Target, a bacterial serine O-acetyltransferase: MKRFLRVLFKSFFLKKTRRECWVYLFFIFKLRKNKSKLQEFILMKIIDILSVKYTIEIGKDVIIEGIVDMPHKQDIVIGNNCRIGKNCKIYQGVTLGQNKGGYPTIKDNVIIYPGAKVIGNITVGNNVIIGANAVVVKDVADNQIVAGVPAKVIGENSNEQEFY

Starting binder, an 85-residue minibinder: MSEEEEEELQEEELEAELDELYEKFDRLFRRWRRANRAQDRARRSGDRARIRRARARVERAAADVDEVHDEIVAVFDKIEALDEQ

Here is the predicted structure of the unmutated complex.
């Protein structure tokens, strides 16, 4: 314990005091498959710091499969039990929230543009693009681009049309 | 060399390794972010070959970040093992 805390302090806090280090530390601890009680405690403290410094809320039992790109790391809510696949990008103001039916599953290579809301027991497929301020309450198939309130399919990702 | 002195040397070596891995993680993370921005530009171009290459670049960059993450975890596990001795 003492060595672990000392090394963590020296390597990350004394040498890496930049604001981005909290996001790096979050992913370093969050993506571990097995955590000691000390590592779980450290992760919980990092999550508290993300809430206070960035207004990033990470709920209980969230599963993240890889690093999530958060270009403006602000005002993001990832509700309890949400799952997020690999290579996802989540902009500011996004909410992944549950409703009475459950919580969202986000697959791989998904881009969620600013202010979008993804709510309920739905699956957002691979390579999906969710437009800014969209409200997604139904499943989205792979490679779709969706937008609007409620969100509707407006194209396919392979088409590379600027939507947002 | 005493057992305690040997453990202190191991800790210092692991600290140095962790510092190098963190710098590598930072470089690879930035490269992954650049690949993501390039993918966005490729999507706007409409060029299918460019889009395919940009996606492959993102996937390779993500795999590199995943690999260095595993290396960092292994170093932390070694340091934690020294505390248990």

The binder lays two helices across a site that includes the target's N-terminal helix, the region around its Ile28, and loops bearing its Ile67 and Lys89. All structures and binding outcomes here come from computer prediction rather than measurement. Every swap is in the binder and is made on the current lead, initially the starting design.

What does Arg55Gln do, given that the arginine hydrogen-bonds to target Asn127? Computed binding goes up, and this variant becomes the current lead. Gln55 bonds to target Asn109 instead, suggesting that a shorter, neutral side chain suits this polar patch.

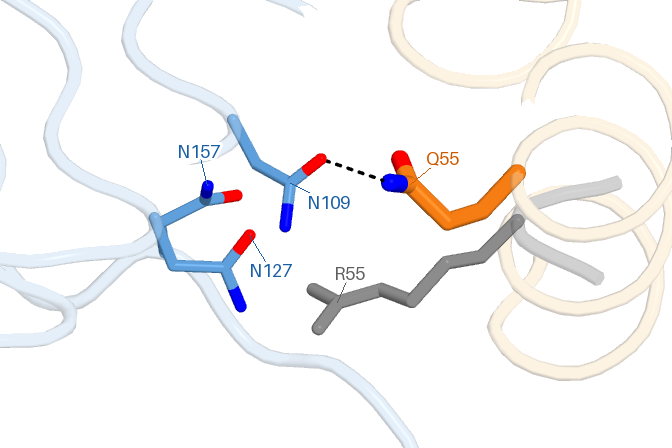
Arg55Gln near target Asn109 and Asn127, with the old side chain gray, the new one orange and target residues blue. Dashes in these pictures mark polar contacts in a single prediction; the description keeps to bonds found in a majority of the models.

Glu11 forms salt bridges with target Arg3 and Arg6, while Leu18 rests on target Phe12. How does Glu11Arg + Leu18Met fare? Computed binding goes down sharply, and no reliable pose emerges. Placing arginine opposite arginines probably causes repulsion, though the methionine may contribute.

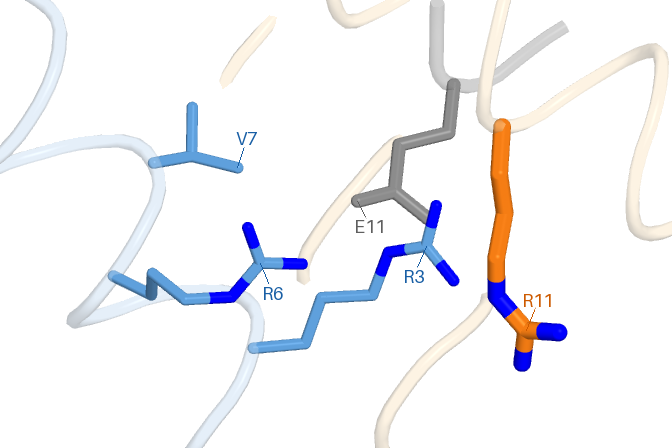
Glu11Arg with target Arg3, Arg6 and Val7.

What follows from Gln39Arg + Arg43Ile + Asp77Asn, where the old residues respectively graze target Lys89, lean on Ile111 and pair with Arg32? Computed binding goes far down, leaving the pose uncertain. Arg39 might repel the target's lysine, but the swaps cannot be judged separately.

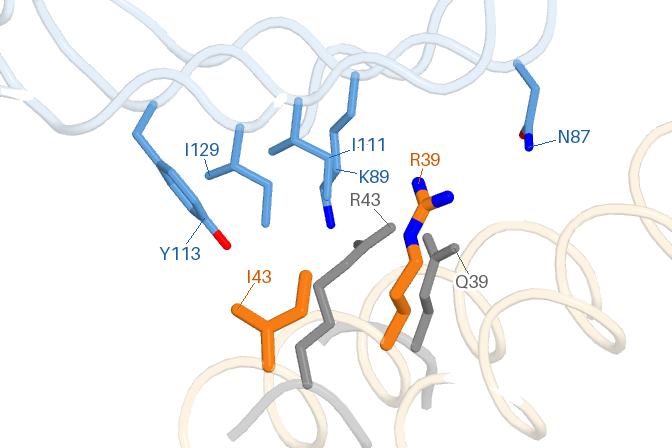
Arg43Ile and Gln39Arg near target Lys89 and Ile111.

Glu11 pairs with the target's arginines, Arg52 has no lasting partner, and Val73 touches target Arg32. What about Glu11Met + Arg52Tyr + Val73Ile? Again computed binding goes down steeply, without a dependable pose. Both variants that remove Glu11 fare badly, hinting that its negative charge matters.

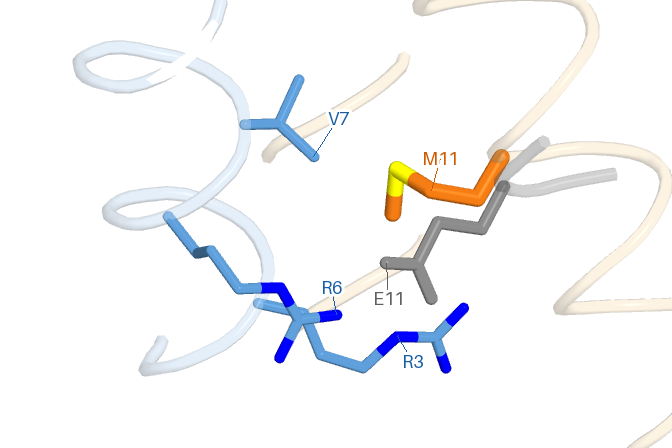
Glu11Met with target Arg3, Arg6 and Val7.

How does the complex respond to Ala62Thr + Ile72Val, when Ala62 skims target Ile67 and Asn87, and Ile72 sits against target Ile28? Computed binding goes down heavily, and the model cannot place the binder with confidence. Threonine might crowd the target's loops, or valine might offer too little nonpolar surface.

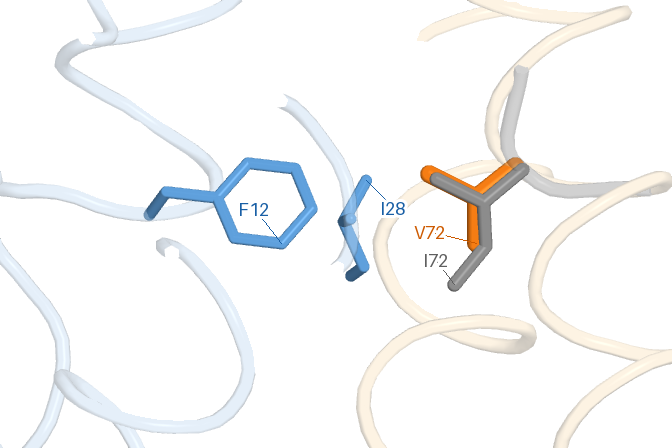
Ile72Val with target Phe12 and Ile28.

Ile72 meets target Ile28, Asp77 pairs with target Arg32, and Ile79 covers target Arg3, Phe4 and Val7. Where does Ile72Met + Asp77Asn + Ile79Val lead? Computed binding goes up, and all three swaps are carried forward. Met72 just brushes target Phe12, Asn77 hydrogen-bonds to target Gln39, and Val79 keeps its predecessor's partners. The binder shifts, letting its Asp66 bond to the backbone of target Ile67. The new seating may explain the gain, and it shows that Asp77Asn can be accommodated.

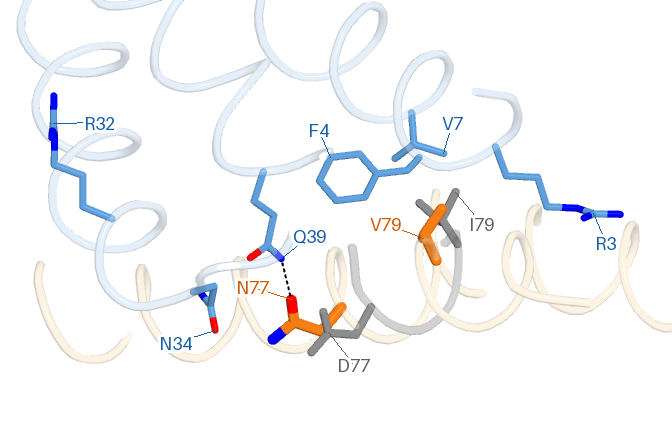
Ile79Val and Asp77Asn near target Arg3, Phe4, Val7, Arg32 and Gln39.

With Asp26 now lacking a regular partner and Val79 against target Arg3, Phe4 and Val7, what does Asp26Gly + Val79Ile bring? Computed binding goes down a long way, with no trustworthy pose. Earlier leads tolerated Ile79, so helix destabilization by glycine is a reasonable suspect, though unproven.

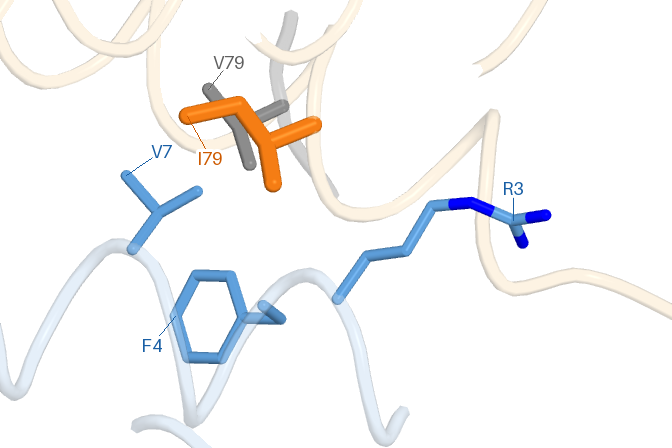
Val79Ile with target Arg3, Phe4 and Val7.

What happens with Arg48Pro + Lys78Arg, where Arg48 hardly reaches target Ser158 and Lys78 has no stable contact? Computed binding goes down. Pro48 touches target Glu160, Arg78 finds no partner, and binder His69 loses contact with target Phe29. Proline may disturb the second helix, but the contacts give no clear explanation.

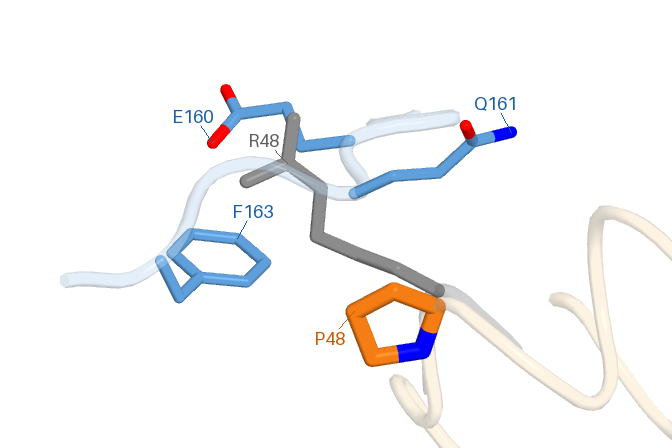
Arg48Pro near target Glu160, Gln161 and Phe163, with the old binder overlaid on the new pose.

Glu8 makes no consistent contact, and Gln55 now only skims target Asn87, Asn109 and Asn159. What is the effect of Glu8Asp + Gln55Ser? Computed binding goes up, making this the current lead. Asp8 forms a salt bridge with target Arg3, while binder Asp83 gives up its own, and Ser55 has no regular partner. Either the new charge pairing or reduced bulk at 55 could be responsible.

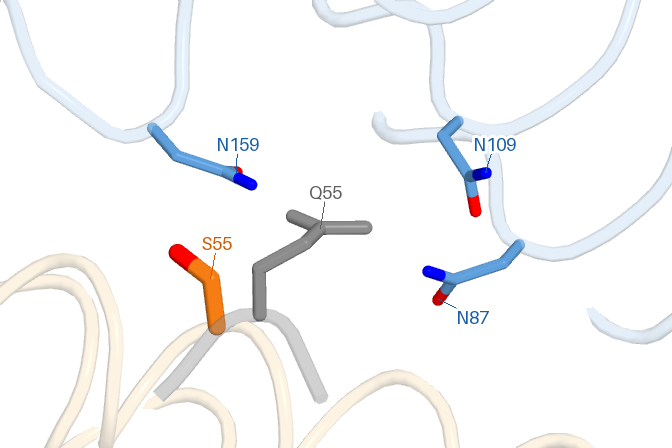
Gln55Ser with target Asn87, Asn109 and Asn159.

Asp8 pairs with target Arg3, Met72 has no firm contact, and Asp83 hydrogen-bonds to the target backbone from Met1 to Phe4. How does Asp8Gln + Met72Trp + Asp83Val compare? Computed binding goes down greatly. The pose moves, Gln8 scarcely reaches Arg3, Trp72 meets target Phe12 and Leu25, and Val83 touches target Met1 and Leu5. The added nonpolar contact apparently cannot replace the lost polar interactions.

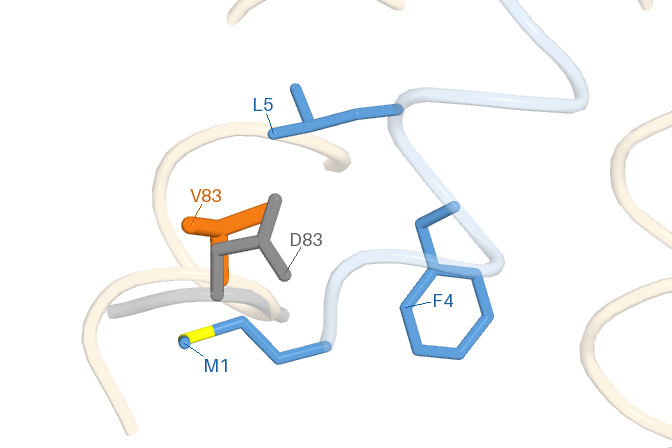
Asp83Val near target Met1, Phe4 and Leu5, with the old binder overlaid on the new pose.

What comes of Arg33Ala + Phe76Trp, given that Arg33 pairs with target Glu20 and Phe76 nestles among target Phe4, Val7, Leu8 and Phe12? Computed binding goes far down. Ala33 loses the salt bridge, and Trp76 keeps the other partners but misses Phe12. The missing charge, a poorer ring fit or both may be at fault.

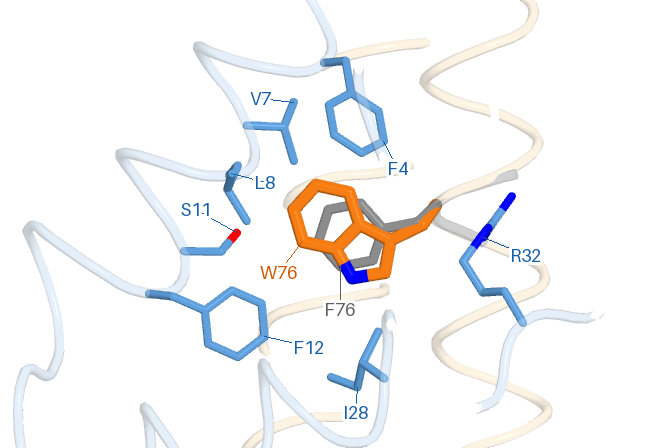
Phe76Trp with target Phe4, Val7, Leu8 and Phe12.

His69 makes only glancing contact with target Ile28, so what does His69Trp do? Computed binding goes down sharply, even though Trp69 lies against target Phe27 and Ile28. This swap alone causes the drop. The contacts do not explain it, though the large ring may be hard to accommodate.

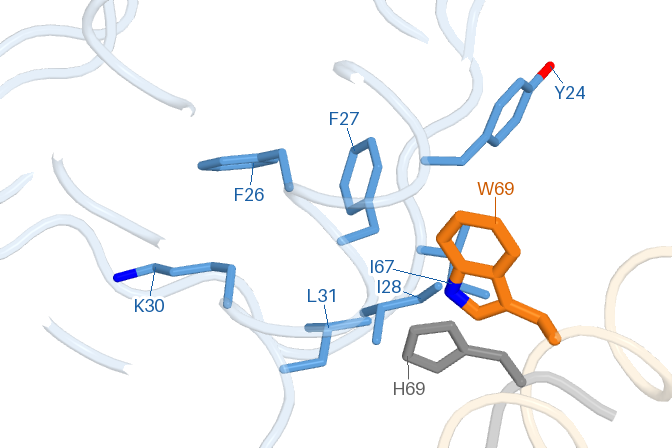
His69Trp near target Phe27 and Ile28.

Trp32 covers target Ile67, Val68 and Asp69, binder His69 grazes target Ile28, and Asp83 holds the target's N-terminal backbone. What results from Trp32Phe + His69Lys + Asp83Glu? Computed binding goes down steeply as the binder shifts. Phe32 loses hold of the loop, Lys69 leans on Ile28, and Glu83 bonds to target Met1 and Phe4 but no longer Lys2 or Arg3. Ring size at 32 and side-chain length at 83 may both matter.

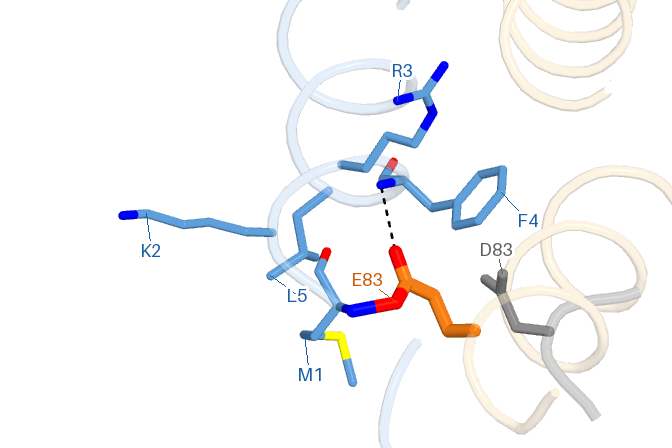
Asp83Glu with target Met1 through Leu5.

How does Asp8Glu + Val65Leu fare, where Asp8 pairs with target Arg3 and Val65 touches target Ile67? There is a large fall in computed binding. Glu8 loses the salt bridge, and Leu65 still meets Ile67, but binder Asp66 loses its bond to that residue's backbone. Earlier leads carried Glu8, so leucine may be displacing the loop, though neither swap is isolated.

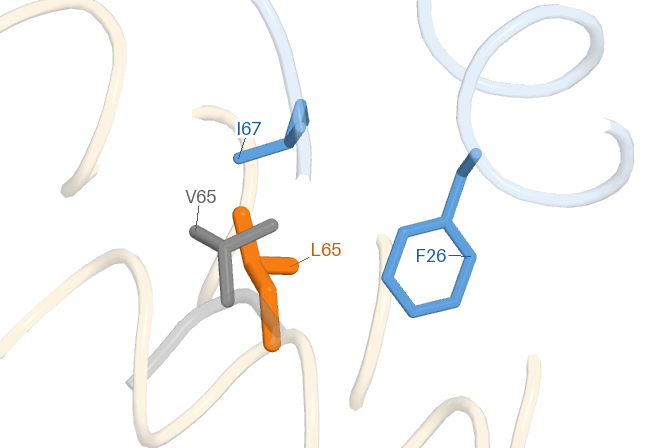
Val65Leu with target Phe26 and Ile67.

Glu59 lightly touches target Asn87 and Asn109, Asp66 rests on target Gly66 and bonds to Ile67, and Phe76 occupies the nonpolar patch. What does Glu59Asn + Asp66Gln + Phe76Tyr produce? Computed binding goes down heavily, and the pose changes. Asn59 bonds to target Asn87, Gln66 keeps the backbone bond, and Tyr76 trades target Val7 and Phe12 for Ile28. Like tryptophan, tyrosine may fit this patch less well than phenylalanine.

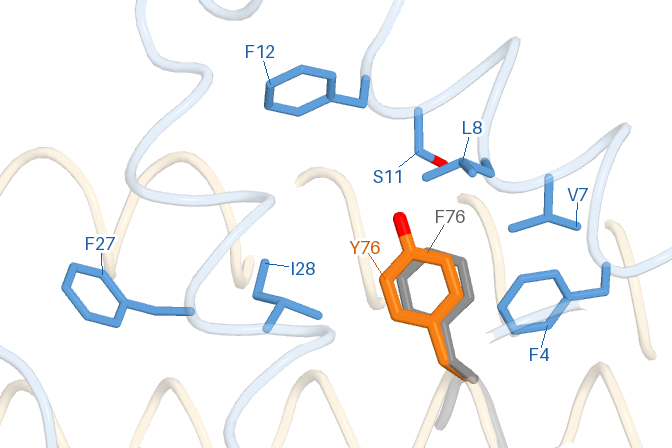
Phe76Tyr with target Phe4, Val7, Leu8, Phe12 and Ile28.

What about Glu59Tyr alone, replacing that light contact with target Asn87 and Asn109? Computed binding again goes far down. Tyr59 bonds to Asn109 and reaches target Phe163 and Tyr164, but the binder moves, and its Ala62 and Asp66 lose their loop contacts. The new interactions seem to cost the better seating, and losing the negative charge may also matter.

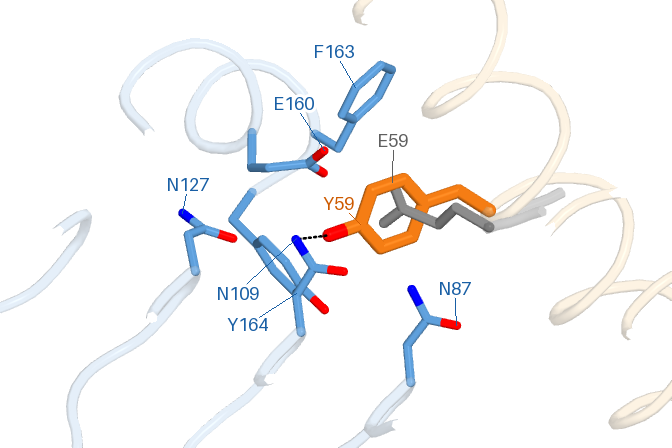
Glu59Tyr near target Asn87, Asn109, Phe163 and Tyr164.

Tyr22 rests on target Phe12, and His69 brushes target Ile28. What changes with Tyr22Gln + His69Gln? Computed binding stays about level, and the current lead is retained. Gln22 bonds to the backbone of target Ser11 and Gln69 meets target Phe27 and Lys30, while binder Glu80 loses its bond to target Ser36. Gains and losses may cancel.

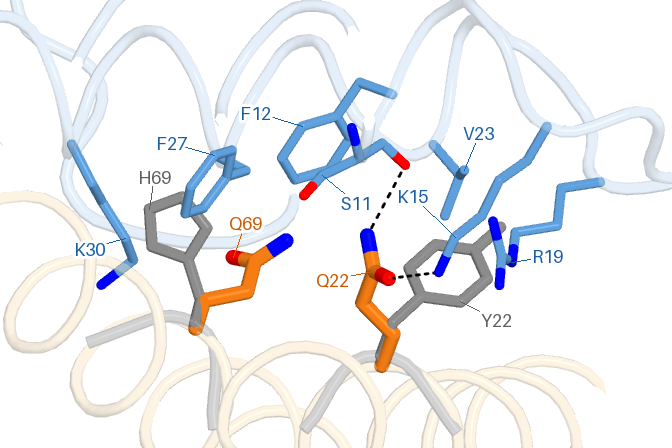
His69Gln and Tyr22Gln near target Ser11, Phe12, Phe27 and Lys30.

The best design overall carries Glu8Asp + Arg55Ser + Ile72Met + Asp77Asn + Ile79Val. Its computed binding is far above the starting design's, and its interface is predicted with confidence.

Its sequence: MSEEEEEDLQEEELEAELDELYEKFDRLFRRWRRANRAQDRARRSGDRARIRRASARVERAAADVDEVHDEMVAVFNKVEALDEQ

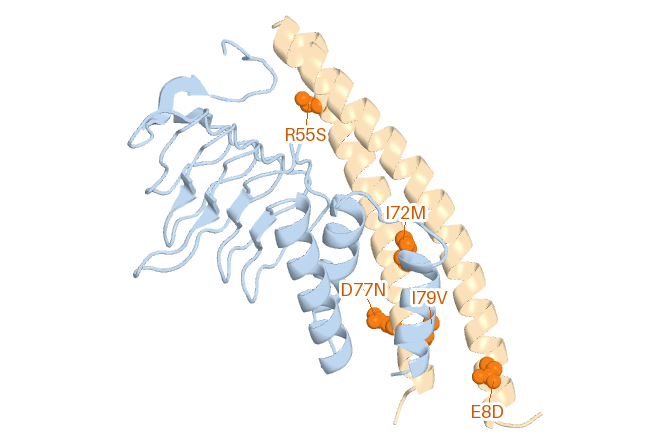
The final complex, with the target pale blue, the binder pale orange and side chains that differ from the start as orange spheres.

The predictions favor an acidic face against the target's basic N-terminal helix. Binder Glu7, Asp8 and Glu11 engage target Arg3, with Glu11 also reaching Arg6, while Glu15 and Asp19 pair with target Lys10 and Lys15. Aspartate at 83 suits the backbone at that helix's start. The patch formed by target Phe4, Val7, Leu8 and Phe12 appears to prefer phenylalanine at binder position 76, with valine nearby at 79.

Around target Ile67, the favored arrangement has binder Phe29, Trp32 and Val65 supplying nonpolar contact and Asp66 bonding to the backbone. Binder Arg33 and Asp40 complement target Glu20 and Lys89, and position 55 does well with a smaller, neutral polar residue.

The clearest things to avoid are tryptophan at 69 and tyrosine at 59, each of which sharply lowers predicted binding despite adding contact. Combined swaps also caution, less conclusively, against removing the acids at 11 and 83, enlarging the ring at 76, shrinking it at 32, or putting glycine or proline into the helices.